The target is citrate lyase holo-[acyl-carrier protein] synthase from Clostridia.

Target sequence: MNMIREISLQELLRARELRAARQKELINKYQACLISFMVNTPGKFKLTVLSKKIHDEGSKVLRETFEKEYIFPIYQEVHKKATGIESFILVNMDEIKLKKILVEIEDNHLLGRLFDFDVINKEYQNISRQTIKKRGRRCLLCKDQAAVCVRSQKHSYEELLEKINTISKEYFNMMSG

Starting minibinder: MRLYETKYAYILEFRYKDGTVITIIVHKEFPETIKKDLKFIEDEYKETLEKLKKEPDPDLEAYAEGLKAFIDMLKQ

Backbone model:
Amino acid sequence: MNMIREISLQELLRARELRAARQKELINKYQACLISFMVNTPGKFKLTVLSKKIHDEGSKVLRETFEKEYIFPIYQEVHKKATGIESFILVNMDEIKLKKILVEIEDNHLLGRLFDFDVINKEYQNISRQTIKKRGRRCLLCKDQAAVCVRSQKHSYEELLEKINTISKEYFNMMSG
Amino acid sequence: MRLYETKYAYILEFRYKDGTVITIIVHKEFPETIKKDLKFIEDEYKETLEKLKKEPDPDLEAYAEGLKAFIDMLKQ
Repeated sequence: MNMIREISLQELLRARELRAARQKELINKYQACLISFMVNTPGKFKLTVLSKKIHDEGSKVLRETFEKEYIFPIYQEVHKKATGIESFILVNMDEIKLKKILVEIEDNHLLGRLFDFDVINKEYQNISRQTIKKRGRRCLLCKDQAAVCVRSQKHSYEELLEKINTISKEYFNMMSG
Repeated sequence: MRLYETKYAYILEFRYKDGTVITIIVHKEFPETIKKDLKFIEDEYKETLEKLKKEPDPDLEAYAEGLKAFIDMLKQ
């Protein structure tokens, strides 16, 4: 079955609601920090050949980072849906240290601006970049924070997708060559 | 449905008819977490059966079957 299709706002809102409920359920059961991982996908096509490939790469980077940092996940669940791929990883460690490690990936990996790593603690609080005194996520196209560009609609949808394609082609060509 | 074991984990992979894939990964390294995982999976199984009583769903029936098989694997 082809899962590559346009996703409505209603479907996205429902998926967000279900994701939040699952996060809370898993945190409650395991009494541990949760990493929620998704790929930043502008537009109505959320699951594509490219977005899946980027998610696979982010998962690989995360596993390599866990090995390097001696982080041992206790539970992991992955949902591949037409609304996007959602990863939930339970880790018994300090949420601030965990957030710092994940922000380092987001800021420094060539695809890092496409990785959305959320850390949610045992009190169901999302740990912000402000809490660890880091800047908000950077825009794909300019030097501003991504949230500012989104609010002002500074960049067209087509510009964002073109940049994602360019960055991704460069990255995966480097990996194969 | 794929149910398998690696050196480090027990894995259940389930594919719905609409193409949605759920993958559950239970890590072996911490035996105490396996008890919590088993309890959680058992609760998920019971909850799925309750949903099926209210509304028949072939995907949920297959999911419940997968969860039951996963529970059996985790108990060994």

Every structure and change in binding here is a prediction, not a measurement.

Problem: Are the binder mutations F14V and T33N deleterious to binding?

Solution: No, they are predicted to be highly advantageous, and this variant becomes the parent for the next round. The contacts don't explain the gain. Position 14, on the binder's second strand, has no lasting target contact before or after, and N33, on its first helix, rests against target I74 as threonine does.

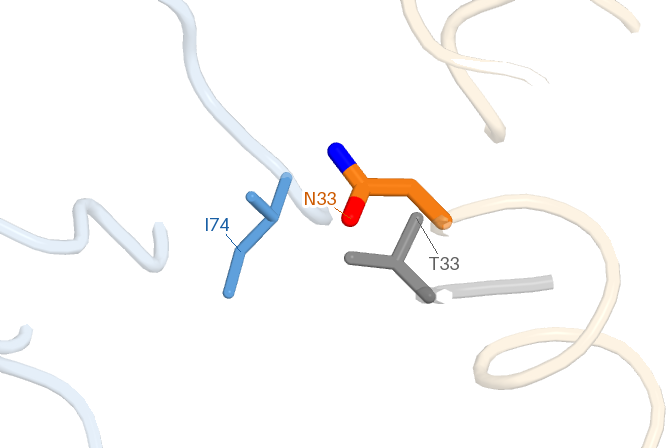
T33N beside target I74, with the old side chain in gray, the new one in orange and the target in blue. Here and below, any dashes link polar atoms that lie close in one sampled model; a bond that most other predictions lack is treated as absent in the text.

Problem: Is binding better after I22Y and E29L, or not?

Solution: Not better. Predicted binding is far worse, so the parent stays. On the binder's third strand, Y22 keeps isoleucine's contact with target H79, while loop residue 29 loses a faint touch on target F72. Tyrosine may be too bulky here, but neither mutation is tested alone.

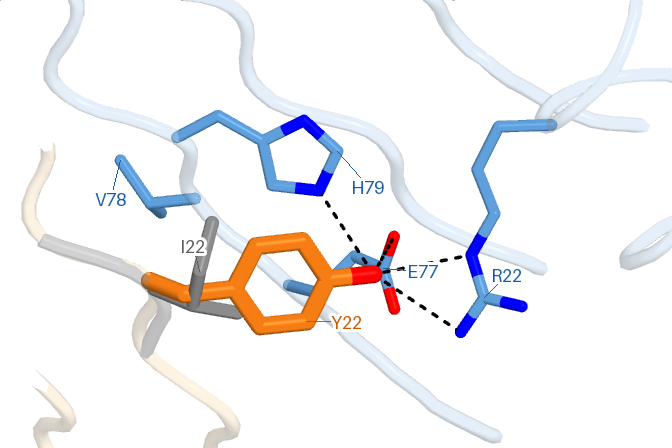
I22Y with target R22, E77, V78 and H79.

Problem: What would you expect F30V and Y63Q to do to binding, if anything?

Solution: Probably weaken it a lot, the prediction says, and the parent is kept. Valine loses the loop's contact between F30 and target F72, and Q63, on the binder's second helix, gives up tyrosine's glancing contact with target R22. Either missing ring could contribute.

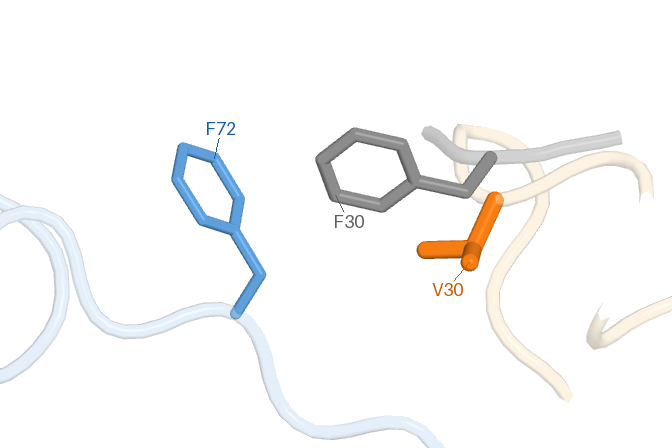
F30V with target F72.

Problem: Is the D18F and E29K variant predicted to strengthen or weaken binding?

Solution: It is predicted to weaken it greatly, and both loop mutations are dropped. F18 loses aspartate's light contact with target M1 and M3. K29 settles against target F72, but binder F30 leaves that residue and binder F40 leaves target Y30, suggesting a wider disturbance.

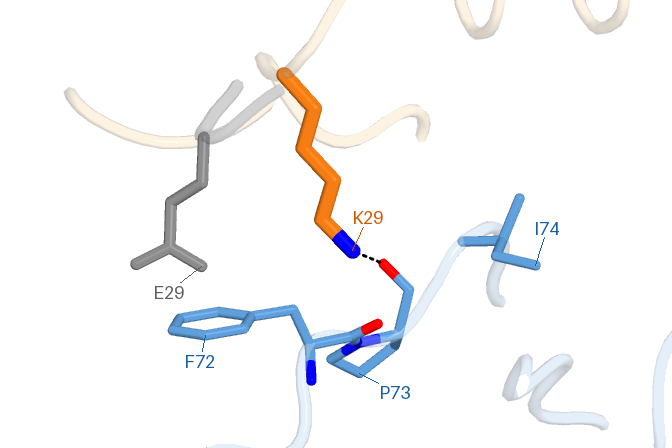
E29K with target F72, P73 and I74.

Problem: Do E29R and D37F harm binding?

Solution: No, they are predicted to be neutral, and the parent stands. R29 lies against target F72. On the binder's first helix, D37 hydrogen-bonds to target Y30, whereas F37 leans on target Y75. The new packing may offset the lost bond.

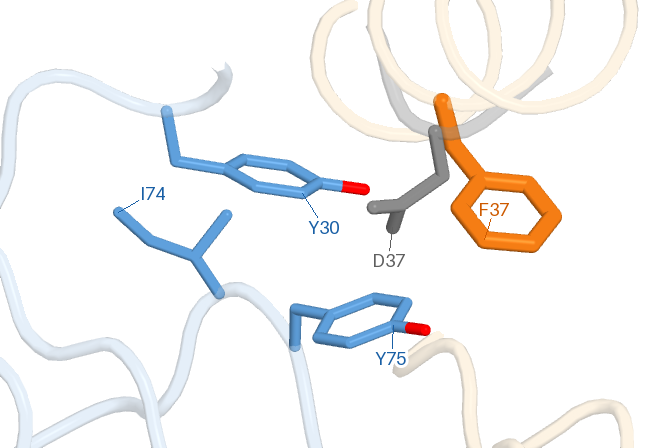
D37F with target Y30, I74 and Y75.

Problem: Does binding get better with V21T and N33A, or not?

Solution: Not better; predicted binding is about unchanged, so the parent remains. Binder position 21 hydrogen-bonds to target K80 backbone to backbone, which threonine does as readily as valine. A33 no longer reaches target I74, suggesting that this contact is dispensable.

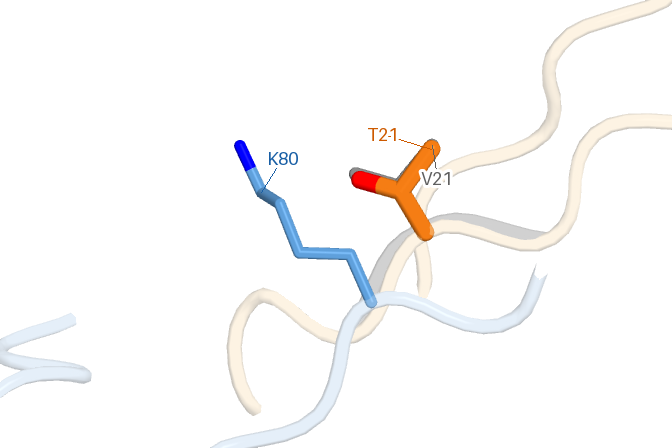
V21T with target K80.

Problem: What, if anything, should E29A and E44W do to binding strength?

Solution: They are expected to strengthen it, and this variant is the new parent. A29 gives up a slight contact with target F72. On the binder's first helix, E44 forms salt bridges with target R22 and K29; W44 instead spreads across target R22, L26 and Y75 and hydrogen-bonds to target E25. Binder D43 takes over the bridge to target K29. A broad ring plausibly suits this partly greasy patch, though the gain belongs to the pair.

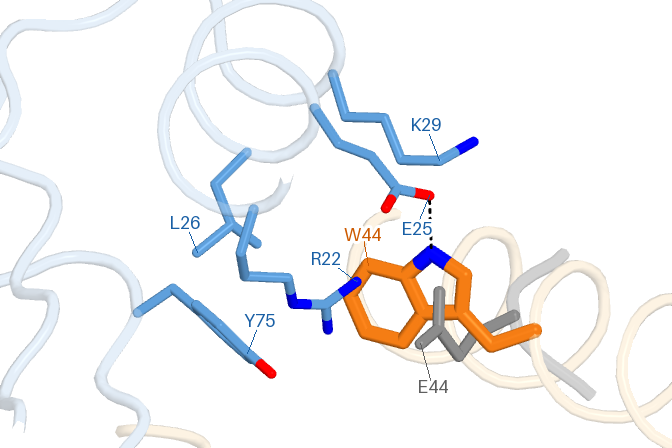
E44W with target R22, E25, L26, K29 and Y75.

Problem: Are H27F and D37S predicted to strengthen binding or weaken it?

Solution: They are predicted to strengthen it, and both join the parent. On the binder's third strand, H27 contacts only target P73. F27 lies along target P73, I74, Y75 and Q76 and adds a backbone hydrogen bond to I74, so a nonpolar ring may help the strands pair further. The smaller S37 sheds aspartate's packing against target Y30 but keeps the hydrogen bond. Either mutation could contribute.

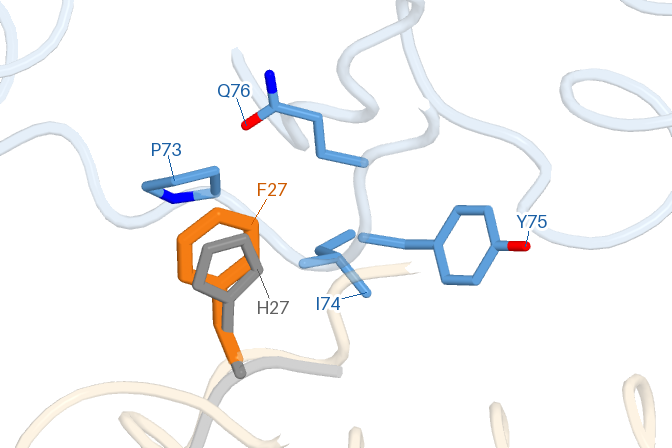
H27F with target P73, I74, Y75 and Q76.

Problem: Is the combination of A29G and W44E deleterious?

Solution: No, its computed effect is neutral, and the parent is retained. G29 and its binder neighbor F30 both lose target F72. E44 trades tryptophan's packing for a salt bridge with target R22, close to the like charge of target E25. Binder F40 picks up target L26 and Y75, perhaps covering for the missing ring.

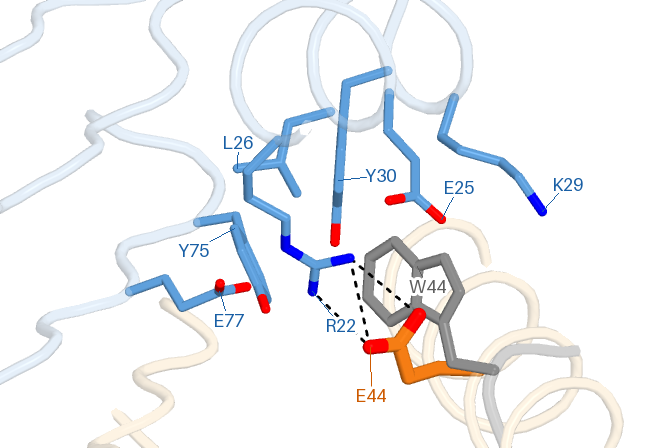
W44E with target residues including R22, E25, L26 and Y75.

Problem: Is binding better after F27Y and D43Y, or not?

Solution: Not better; modelled binding is about level, so neither is carried forward. Y27 keeps phenylalanine's contacts and adds a hydrogen bond to target Q76. On the binder's first helix, Y43 replaces a salt bridge to target K29 with packing. An added hydrogen bond need not pay, since polar groups must give up water to form it.

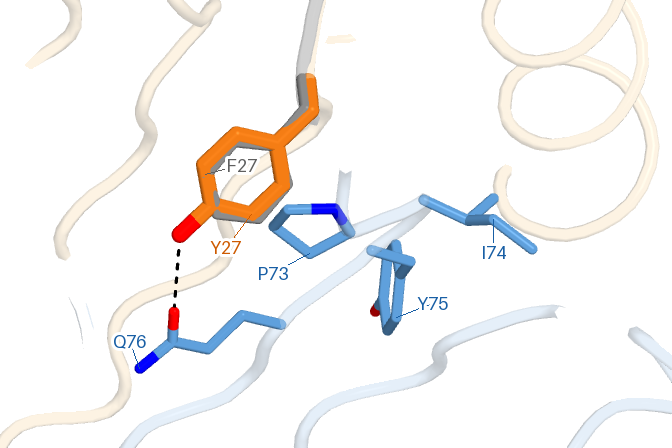
F27Y with target P73, I74, Y75 and Q76.

Problem: What would you expect from F27D and N33Q?

Solution: Probably much weaker binding, by the prediction, so the parent holds. D27 only grazes target R63 and Q76, losing both the ring's packing and the backbone bond to target I74. Q33 gains a hydrogen bond to the backbone of target P73, apparently too little to make up for a short, charged side chain at position 27.

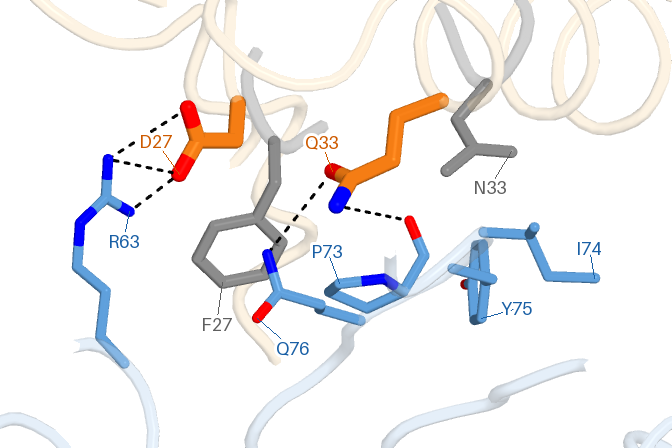
F27D and N33Q with target R63 and P73 through Q76, the old binder overlaid on the new pose.

Problem: Is the G19F and F27R variant predicted to bind more strongly or more weakly?

Solution: It is predicted to bind far more weakly and is set aside. At the start of the binder's third strand, F19 brushes target K80, as glycine does, but loses a faint contact with target M3. R27 merely skims target Q76. Opposite charges at position 27 thus lose the same packing, which points to a need for a nonpolar surface.

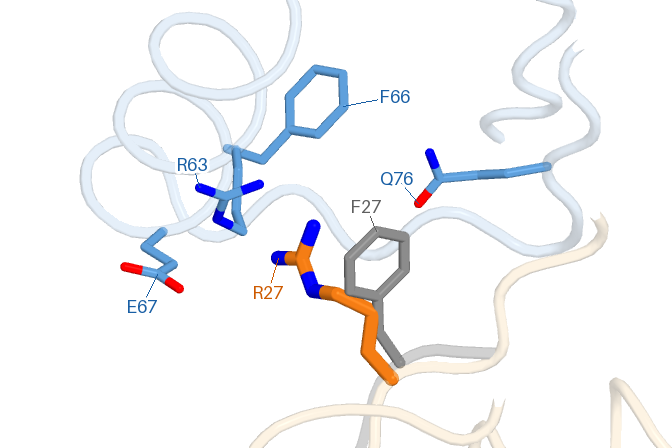
F27R with target R63, F66, E67 and Q76, the old binder overlaid on the new pose.

Problem: Are I24K and F27L bad for binding?

Solution: No, they are predicted to be neutral, and the parent stays. L27 still covers target P73, I74 and Y75, though without the backbone bond. On the same binder strand, K24 keeps isoleucine's contact with target Y75, hydrogen-bonds to it and forms a salt bridge with target E77, while approaching the positive target R22. Leucine may be greasy enough, or lysine may be compensating.

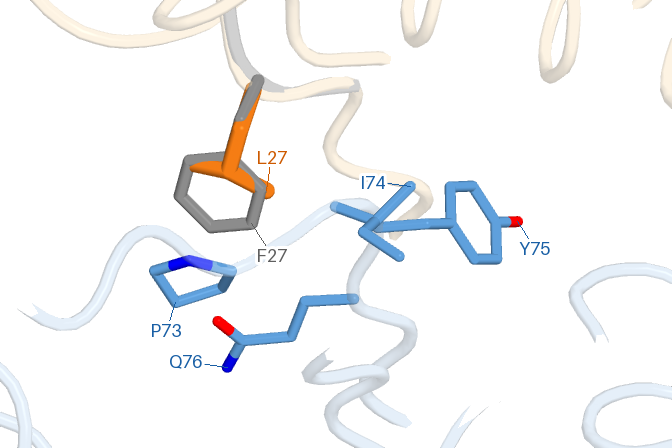
F27L with target P73, I74, Y75 and Q76.

Problem: Does pairing F27Y with W44E improve binding, or not?

Solution: No, predicted binding is about the same, and the parent is unchanged. Y27 again adds a hydrogen bond to target Q76. E44 again swaps packing for a bridge to target R22, as binder F40 takes up target L26 and Y75. Tryptophan looks replaceable here.

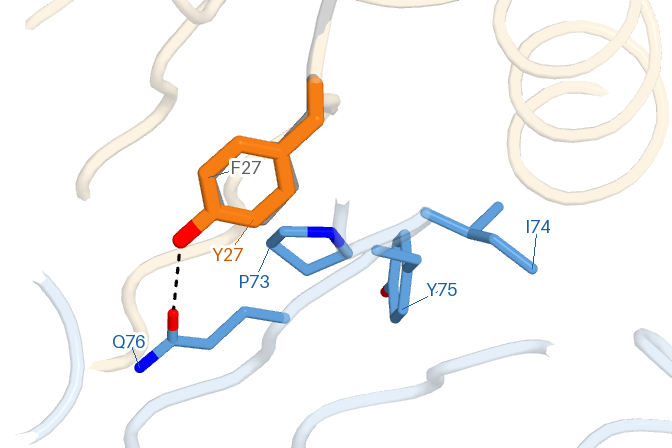
F27Y alongside target P73 through Q76.

Problem: What would you expect G19D and F40M to do to binding?

Solution: Probably weaken it, according to the prediction, so neither is kept. D19 only brushes target N2 and K80. On the binder's first helix, M40 keeps target K29 but exchanges target Y30 for L26 and Y75. Binder D43 loses its salt bridge and binder W44 its hydrogen bond. The cost could come from losing either the ring or glycine's flexibility.

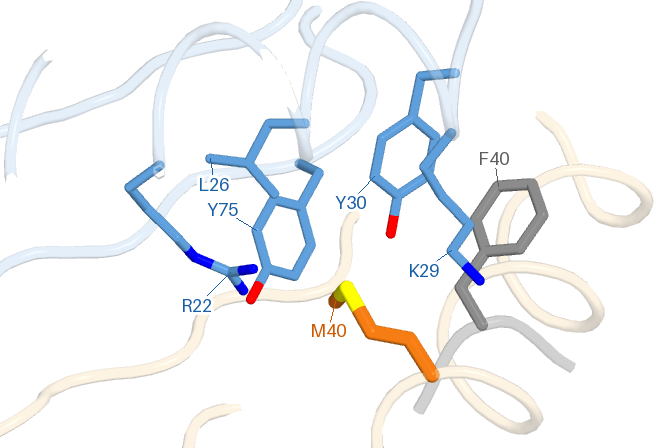
F40M with target R22, L26, K29, Y30 and Y75.

The best design overall carries F14V, H27F, E29A, T33N, D37S and E44W. It is predicted to bind far better than the start, with a confidently modelled interface.

Final sequence: MRLYETKYAYILEVRYKDGTVITIIVFKAFPENIKKSLKFIEDWYKETLEKLKKEPDPDLEAYAEGLKAFIDMLKQ

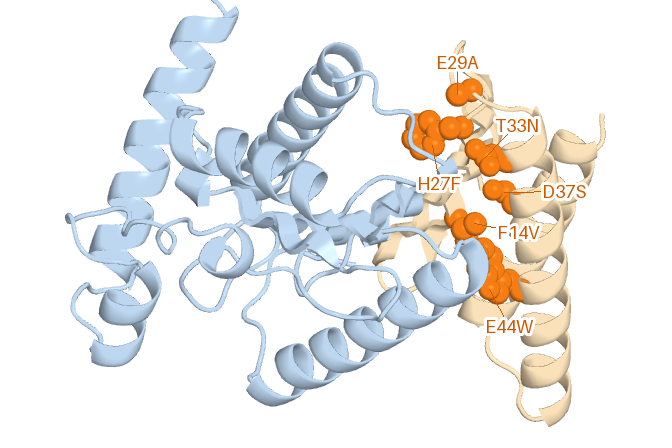
The final complex, with the target in pale blue, the binder in pale orange and side chains that differ from the start as orange spheres.

The predictions favor a binder strand that pairs with the target's, joining the backbone at positions 21, 23, 25 and 27 to target K80, V78, Q76 and I74. Position 27 does best with phenylalanine or tyrosine, and leucine is tolerated alongside K24. On the binder's first helix, the favored arrangement has serine at 37 hydrogen-bonding to target Y30 and phenylalanine at 40 against target K29 and Y30. Position 44 can meet target R22 with either tryptophan's packing or glutamate's charge.

The clearest thing to avoid is a charge of either sign at binder position 27. It also looks prudent to keep binder G19, I22, F30 and F40, although the predicted losses on replacing them all come from paired mutations.